A nanobody against a saccharopine dehydrogenase-like protein

The surface this nanobody covers, on a saccharopine dehydrogenase-like protein from Lacticaseibacillus, is assembled from helices, strands and loops. It mixes methionines and aromatic rings with positively charged arginines. Every structure and every verdict on binding here comes from computation, with no experiment behind it.

Target sequence: MEQVMPNQDIVFLASSSLVGNQNVVTAMKHTDVQRLIVAGGLGIDDEVAGKFGNWNARMMGDYTPYKQAAKVILDSGLNTTYLRMTWLYDENGNEKYQIVPEGQPLRGTQVTRQAVAKLVTAIVRQPSLYQYANIGVVEPGTEWDKPSFY

Starting nanobody: DVQLVESGGGLVQPGGSLRLSCAYSGSTSNVNFVDWYRQAPGKERELVAGIHRYKGETADSTNYADSVKGRFTISRDSAKNTVYLQMNSLKPEDTAVYYCNARVSIGPDVRLYWGQGTQVTVSS

The two are predicted to dock like this:
């Protein structure tokens, strides 16, 4: 039975390893599932600006593994929304987020897990949002030198 | 997960000294950012001192609240997975429950862990 269901199948990936990401890409291509949402991280495009960029580099260290893991996804040809999430924390009642387009500096230092979940839910409900996209996700009004919880 | 246990609190006269310990256990390889906070009755929890290690650095960075500088010293014994707060020249205003906190990150994904607290009372 090869009949595809009328709803679009979507994979959500919260992995950052090169090998793990490649395995998911391979499995999706084998099963002909095209829509992918990846919870990734800031800085894979060297886009983290200002004093925050310096602090982030000091915290994250060698970016090579993160960039390699992202490249496997971004070069896959799958219909991907890659989320370059800034520093994640929890705050009850805070679901605010702002999208940073590819090619723009990323200045927001933090975003709640709840806010990211809200964005992911919106994409699942309307899969045409952010197709073939590499977008930053930050909390508006957090353009500081480092996250408030550091 | 990381577990934090504070110890060393007690009753002390003004001008006295105490040493608090924060022992951390569990997944300890990423416990690089450890702070002491305190909370006096009716007040919000406030930072007292922090000891932090960044990736690729061989030395800890420390910071202190203005109210404790010169009197309190934070230190780490990595072999024992323990952070200390040496508190000298104690004042009645230092009376509080003292909490140890760790910030543990895997990439930009951060979890905060708290101990249960230890009481410090400075009274004649």
């Amino acid at each position: 039975m090869e009949q595809v269901m009328p709803n679009q199948d979507i994979v959500f990936l919260a992995s950052s390893s090169l090998v793990g990401n490649q395995n998911v890409v391979t499995a999706m291509k084998h099963t002909d599932v095209q829509r992918l949402i990846v919870a990734g991280g800031l800085g894979i495009d060297d886009e983290v600006a200002g004093k925050f960029g310096n602090w982030n580099a000091r915290m994250m260290g060698d970016y090579t593994p993160y960039k390699q893991a992202a490249k496997v996804i971004l070069d896959s040809g799958l219909n991907t929304t890659y989320l370059r999430m800034t520093w994640l924390y929890d705050e009850n009642g805070n679901e605010k987020y702002q999208i940073v387009p590819e090619g723009q500096p990323l200045r927001g230092t933090q975003v709640t897990r709840q806010a990211v979940a809200k964005l992911v839910t919106a994409i699942v409900r309307q899969p045409s949002l952010y197709q073939y996209a590499n977008i930053g996700v930050v909390e508006p009004g957090t353009e500081w030198d480092k996250p408030s919880f550091y | 997960d990381v577990q934090l246990v504070e110890s060393g609190g007690g009753l002390v006269q003004p001008g006295g000294s105490l040493r608090l310990s924060c022992a951390y256990s569990g997944s300890t390889s990423n416990v690089n950012f450890v702070d002491w906070y305190r909370q006096a009755p009716g007040k919000e929890r406030e930072l007292v001192a922090g000891i932090h290690r960044y990736k690729g650095e061989t030395a800890d960075s420390t910071n202190y609240a203005d109210s404790v500088k010169g009197r309190f010293t934070i230190s780490r014994d990595s072999a024992k997975n323990t952070v200390y707060l040496q508190m000298n020249s104690l004042k009645p205003e230092d009376t509080a429950v003292y909490y140890c906190n760790a910030r543990v990150s895997i990439g930009p994904d951060v979890r905060l862990y708290w101990g249960q607290g230890t009481q410090v009372t400075v009274s004649s």

Numbering runs sequentially along each chain, without an antibody scheme. Substitutions are always in the binder, and each trial is built on and compared with the incumbent, the best design so far.

Trial 1. What do K55W + S105Y do to positions at the edge of contact? Binder Lys55, in CDR2, grazes the target's Arg58 to Gly61 and Tyr66; Ser105, in CDR3, grazes target Met59, Trp87 and Tyr150. Result: The variant ranks far lower, and the starting design stays. No reliable pose emerges; perhaps one or both rings lack room.

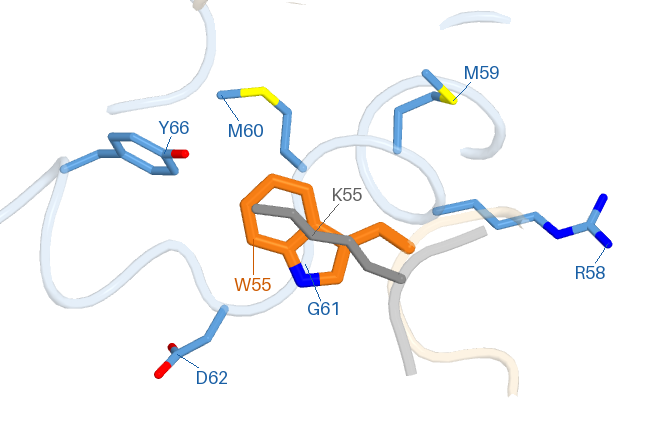
K55W on the incumbent's pose near target Arg58, Met59, Met60 and Tyr66, with the old side chain gray, the new one orange and target residues blue. These views use one predicted model apiece and draw its polar contacts as dashes; only those that persist from model to model count as bonds in the text.

Trial 2. How does F33I + Y54L + G107I fare? Binder Phe33, in CDR1, rests on target Met59 and Tyr150, Tyr54 lies against target Arg58 and Met59, and Gly107 skims target Met60, Tyr66 and Trp87. Result: The set is predicted to be very harmful and is dropped. Its placement is uncertain. Aliphatic chains may replace flat rings poorly, or position 107 may need glycine's backbone freedom.

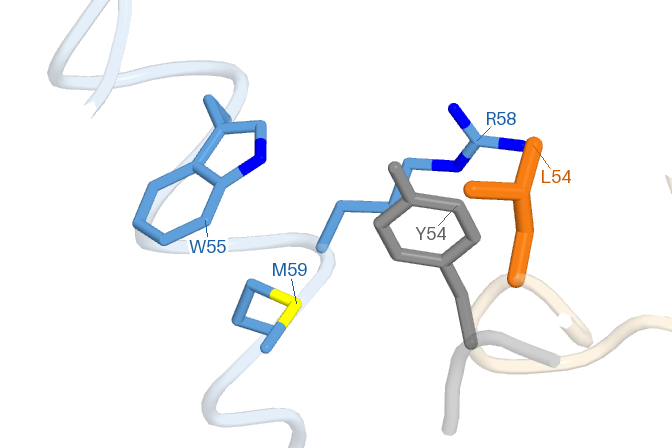
Y54L on the incumbent's pose, beside target Trp55, Arg58 and Met59.

Trial 3. What follows from P108I + R111Q? Binder Pro108 touches target Leu42, Met60 and Trp87 and makes a backbone hydrogen bond with Leu88. Binder Arg111 lies against target Arg113, a like charge. Result: This pair ranks far below the incumbent, with no dependable pose. Any relief of charge repulsion may be outweighed by losing proline's hold on the loop.

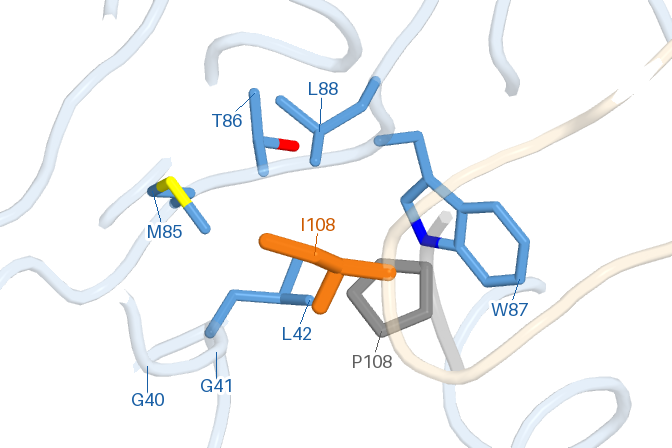
P108I on the incumbent's pose, near target Leu42, Met85, Trp87 and Leu88.

Trial 4. And S105T + G107D? Binder Ser105 and Gly107 both brush target Trp87, the former also Met59 and Tyr150, the latter Met60 and Tyr66. Result: The incumbent holds, as the variant ranks much lower and cannot be placed reliably. Aspartate may pay a price for shedding water beside these largely nonpolar residues.

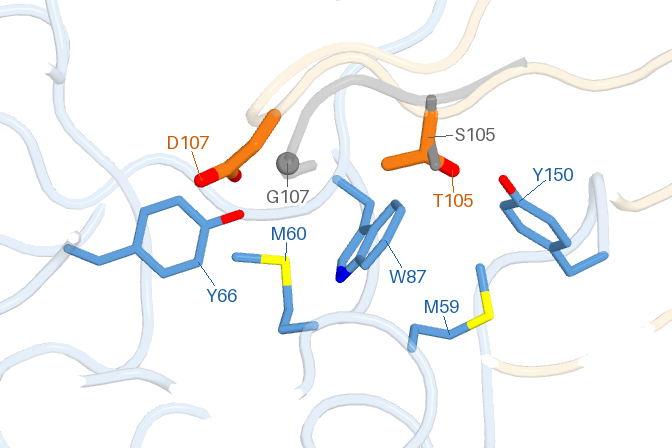
S105T + G107D on the incumbent's pose, with target Met59, Met60, Tyr66, Trp87 and Tyr150.

Trial 5. What about R103T + V110K + R111G? Binder Arg103 and Val110 both lean on target Phe149 and Tyr150, with Arg103 hydrogen bonding to the Phe149 backbone. Val110 also touches target Trp87, and its backbone bonds to target Arg113, the neighbor of binder Arg111. Result: Predicted to be very harmful, the trio is discarded. There is no trustworthy pose, but lysine would plausibly put a charge among rings where valine fits.

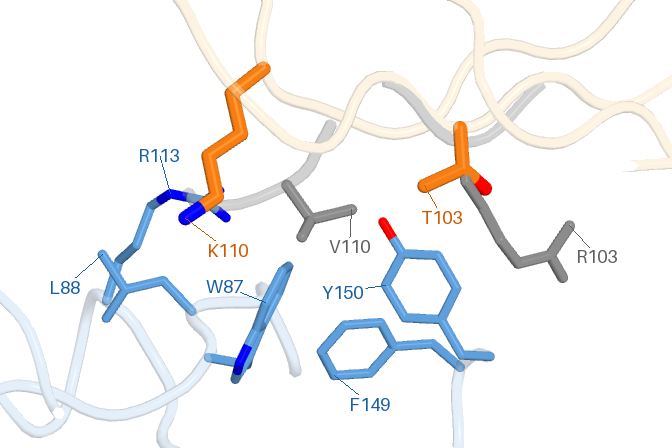
V110K + R103T on the incumbent's pose, near target Trp87, Arg113, Phe149 and Tyr150.

Trial 6. How does the interface take D109L + V110S? Binder Asp109 touches target Leu88 and forms a salt bridge with Arg113, while Val110 sits against target Trp87, Phe149 and Tyr150. Result: The variant ranks far lower and is set aside, its pose unresolved. Leucine offers the arginine no polar partner and serine offers the rings little nonpolar surface; either could matter.

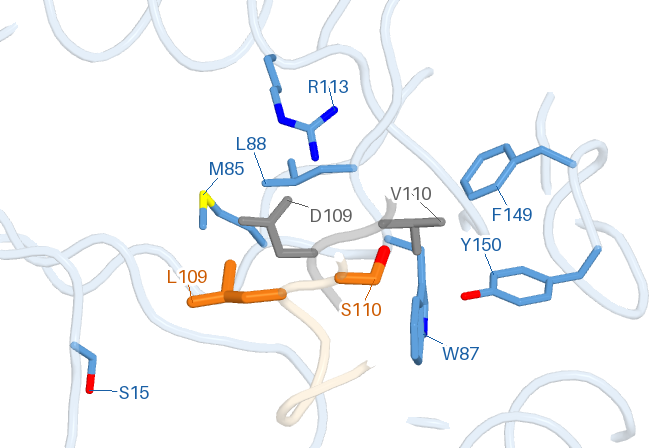
V110S + D109L with target Trp87, Leu88, Arg113, Phe149 and Tyr150.

Trial 7. What comes of F33W + Y54F + E57M? Binder Phe33 and Tyr54 flank target Met59, and binder Glu57 makes a salt bridge with target Arg58. Result: The prediction is one of severe harm, so the incumbent remains. No convincing pose is found. Methionine cannot keep the salt bridge, though the larger ring at 33 or the missing hydroxyl at 54 could also be responsible.

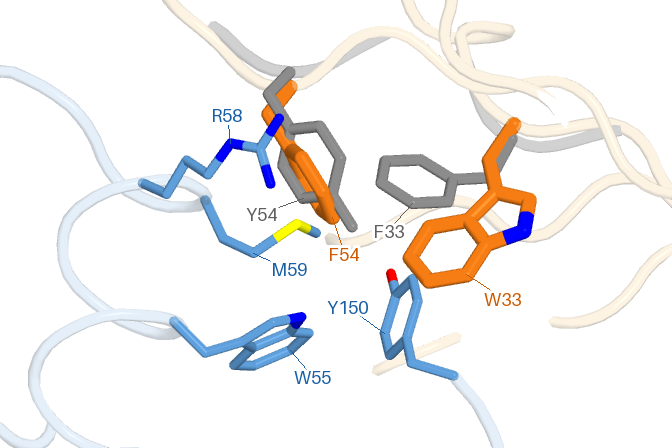
Y54F + F33W on the incumbent's pose, beside target Trp55, Arg58, Met59 and Tyr150.

Trial 8. Where does S105N + P108G + R111T land? Binder Ser105 lightly meets target Met59, Trp87 and Tyr150, Pro108 contacts target Leu42, Met60 and Trp87, and Arg111 adjoins target Arg113. Result: It ranks far below the starting design, which stays. The binder has no secure placement; glycine probably both loosens the loop and gives up nonpolar contact.

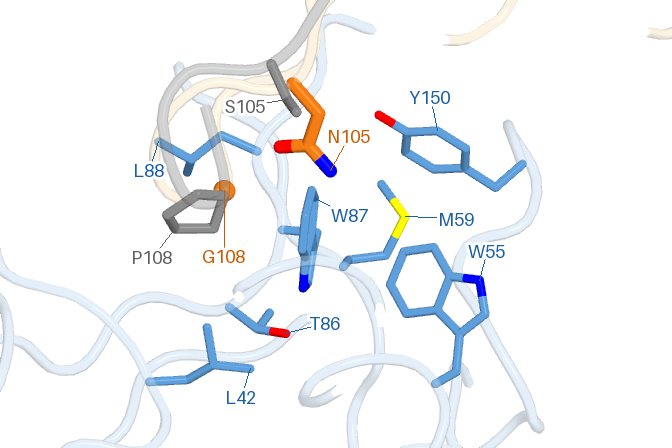
P108G + S105N on the incumbent's pose, near target Leu42, Met59, Trp87 and Tyr150.

Trial 9. What happens with P108F + R111W? Again, binder Pro108 lies against target Leu42, Met60 and Trp87, and binder Arg111 faces target Arg113. Result: The pair ranks higher and becomes the incumbent. Phe108 keeps Leu42, Trp87 and the Leu88 backbone bond, leaves Met60, and reaches target Gly40, Gly41 and Met85. Trp111 lies on Arg113. Binder Val110 gains a backbone bond with target Leu88, and binder Leu112 meets target Phe149. The phenyl ring seems to fill space above the glycines, while tryptophan may trade repulsion for a cation–π contact. Their contributions cannot be separated.

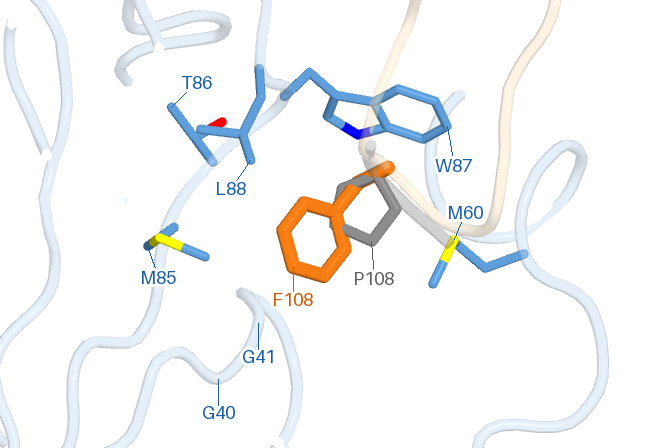
P108F with target Gly40, Gly41, Met85, Trp87 and Leu88.

Trial 10. How does F108I + V110L compare? Binder Phe108 spans target Gly40 to Leu42, Met85, Trp87 and Leu88; Val110 nestles against target Trp87, Phe149 and Tyr150. Result: It ranks much lower, has no reliable pose and is not kept. Both positions remain hydrophobic, so shape probably matters at one or both.

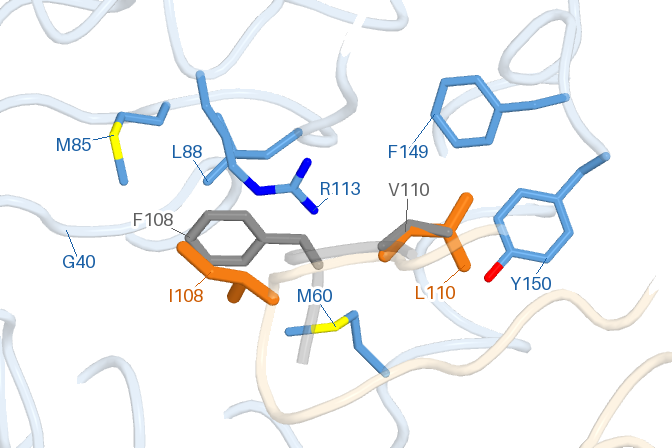
F108I + V110L on the incumbent's pose, near target Gly40, Met85, Leu88, Phe149 and Tyr150.

Trial 11. What of Y54R + G107S? Binder Tyr54 covers target Arg58 and Met59, and Gly107 just reaches target Met60 and Trp87. Result: The substitutions are predicted to be strongly harmful together, leaving the incumbent in place. The pose is uncertain; the new arginine might repel Arg58, or even serine might disturb the loop.

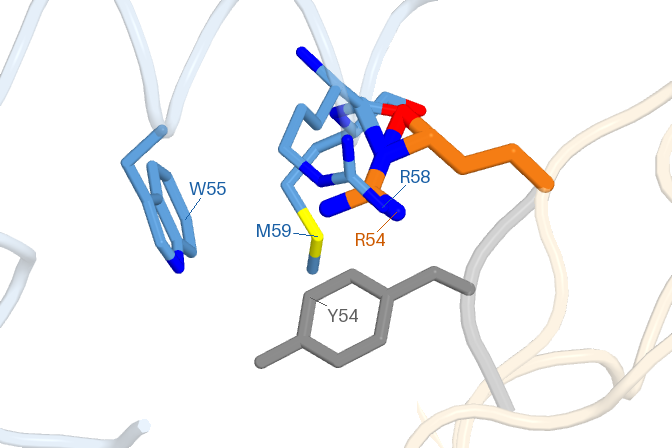
Y54R beside target Trp55, Arg58 and Met59.

Trial 12. What does Y54Q + R103V + G107I bring? Binder Tyr54 rests on target Arg58 and Met59, Arg103 bonds to the target's Phe149 backbone and touches Tyr150, and Gly107 skims target Met60 and Trp87. Result: Ranking far lower, the variant is dropped. It adopts a different pose: Gln54 meets target Gly93 and Glu95, Val103 meets target Ala117, Val120 and Thr121, and the Ile107 backbone bonds to target Arg113. The shift suggests that the original fit is disrupted.

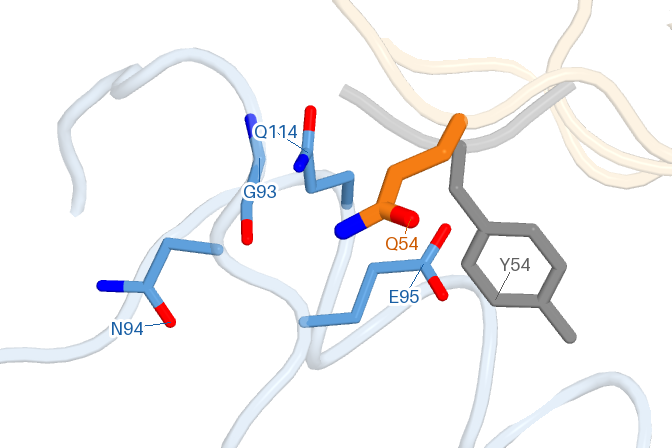
Y54Q near target Gly93, Asn94 and Glu95, with the incumbent superimposed on the variant's pose.

Trial 13. And R103Y + G107F? Binder Arg103 engages the target's terminal Phe149 and Tyr150, while Gly107 makes only glancing contact with target Met60 and Trp87. Result: The incumbent stays, since this pair ranks far lower. Tyr103 keeps the Phe149 backbone bond and touches both terminal rings, and Phe107 lies on target Met60 and Tyr66. CDR2 gains contacts with target Arg58 and Met60, while binder Leu112 loses target Phe149. These contacts do not explain so large a drop.

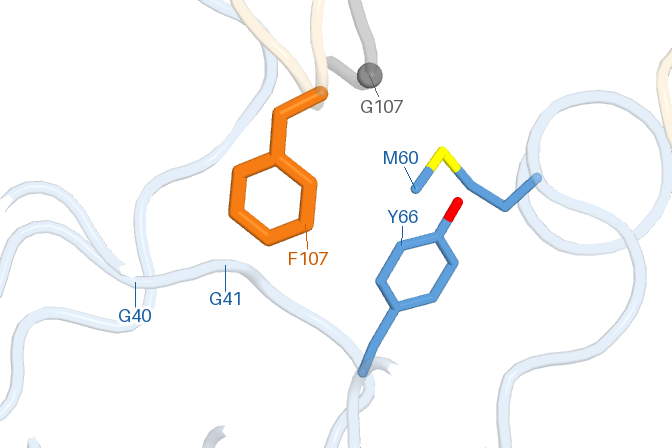
G107F with target Gly40, Gly41, Met60 and Tyr66.

Trial 14. What is the effect of K55P + D109S? In the incumbent, binder Lys55 hydrogen bonds to the backbone of target Met60, and Asp109 touches target Leu88 and pairs with Arg113. Result: The combination is predicted to be helpful and is carried forward. Pro55 rests on target Met59, Ser109 keeps Leu88 and hydrogen bonds to Arg113, and binder Phe108 adds target Met60. Proline may steady CDR2, and a neutral partner appears sufficient for Arg113, though neither substitution is tested alone.

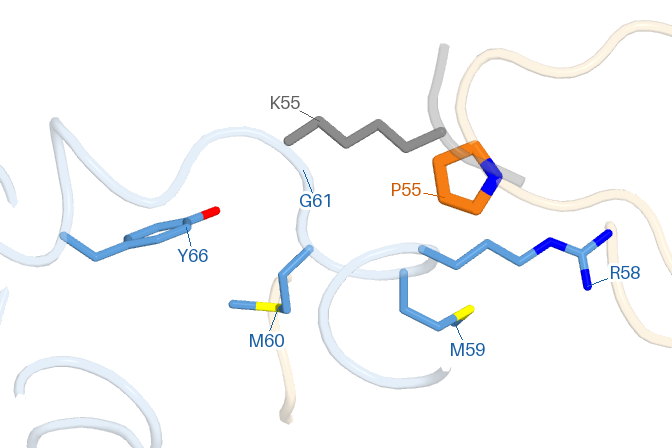
K55P near target Arg58, Met59, Met60 and Tyr66.

Trial 15. How does R103K + W111Y + L112M fare? Binder Arg103 bonds to the target's Phe149 backbone and lies along Phe149 and Tyr150, Trp111 covers target Arg113, and Leu112 touches target Phe149. Result: This variant ranks higher and takes over as incumbent. Lys103 and Tyr111 preserve their predecessors' contacts, while Met112 also reaches target Tyr89. That extra reach may help, but the credit belongs to the set.

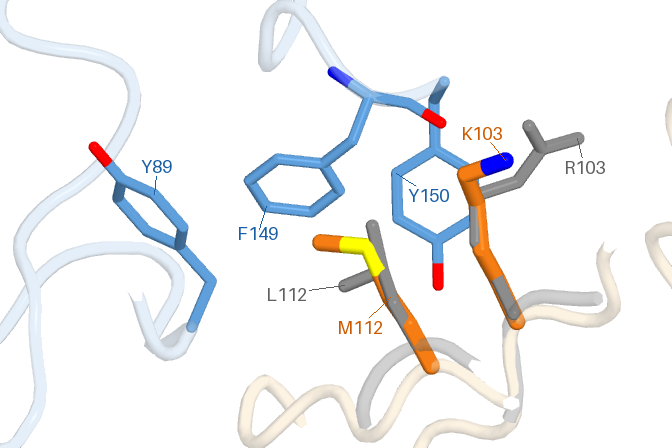
R103K + L112M with target Tyr89, Phe149 and Tyr150.

The best design is that of trial 15, carrying K55P + R103K + P108F + D109S + R111Y + L112M. It ranks far higher than the start, and its interface is predicted with confidence.

Final nanobody: DVQLVESGGGLVQPGGSLRLSCAYSGSTSNVNFVDWYRQAPGKERELVAGIHRYPGETADSTNYADSVKGRFTISRDSAKNTVYLQMNSLKPEDTAVYYCNAKVSIGFSVYMYWGQGTQVTVSS

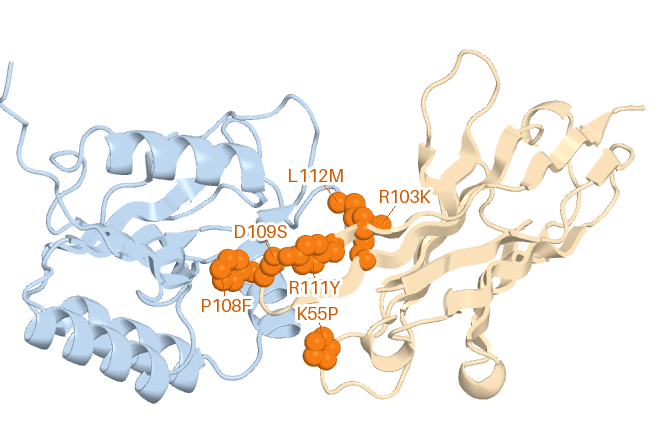
The final complex, with the target pale blue, the binder pale orange and side chains that differ from the start as orange spheres.

What does this target want? Since every trial combines substitutions, the preferences at single positions are inferences. In CDR3, the predictions favor phenylalanine at 108 over target Gly40, Gly41, Met85 and Trp87, and a compact valine at 110, both bonded through their backbones to target Leu88. Target Arg113 suits a small hydrogen bond acceptor at binder 109 and an aromatic ring at 111. The target's terminal rings suit a long, positive side chain at binder 103 and a flexible, nonpolar one at 112.

Around target Trp55, Arg58 and Met59, the predictions favor binder Phe33, Tyr54 (which hydrogen bonds to Trp55 in the final model), Pro55 and the salt bridge from Glu57. They argue against isoleucine or glycine at 108, and against replacing binder Phe33, Tyr54, Ser105, Gly107 or Val110, since every variant that does so ranks far lower. Even a position that makes little contact is not necessarily free to change.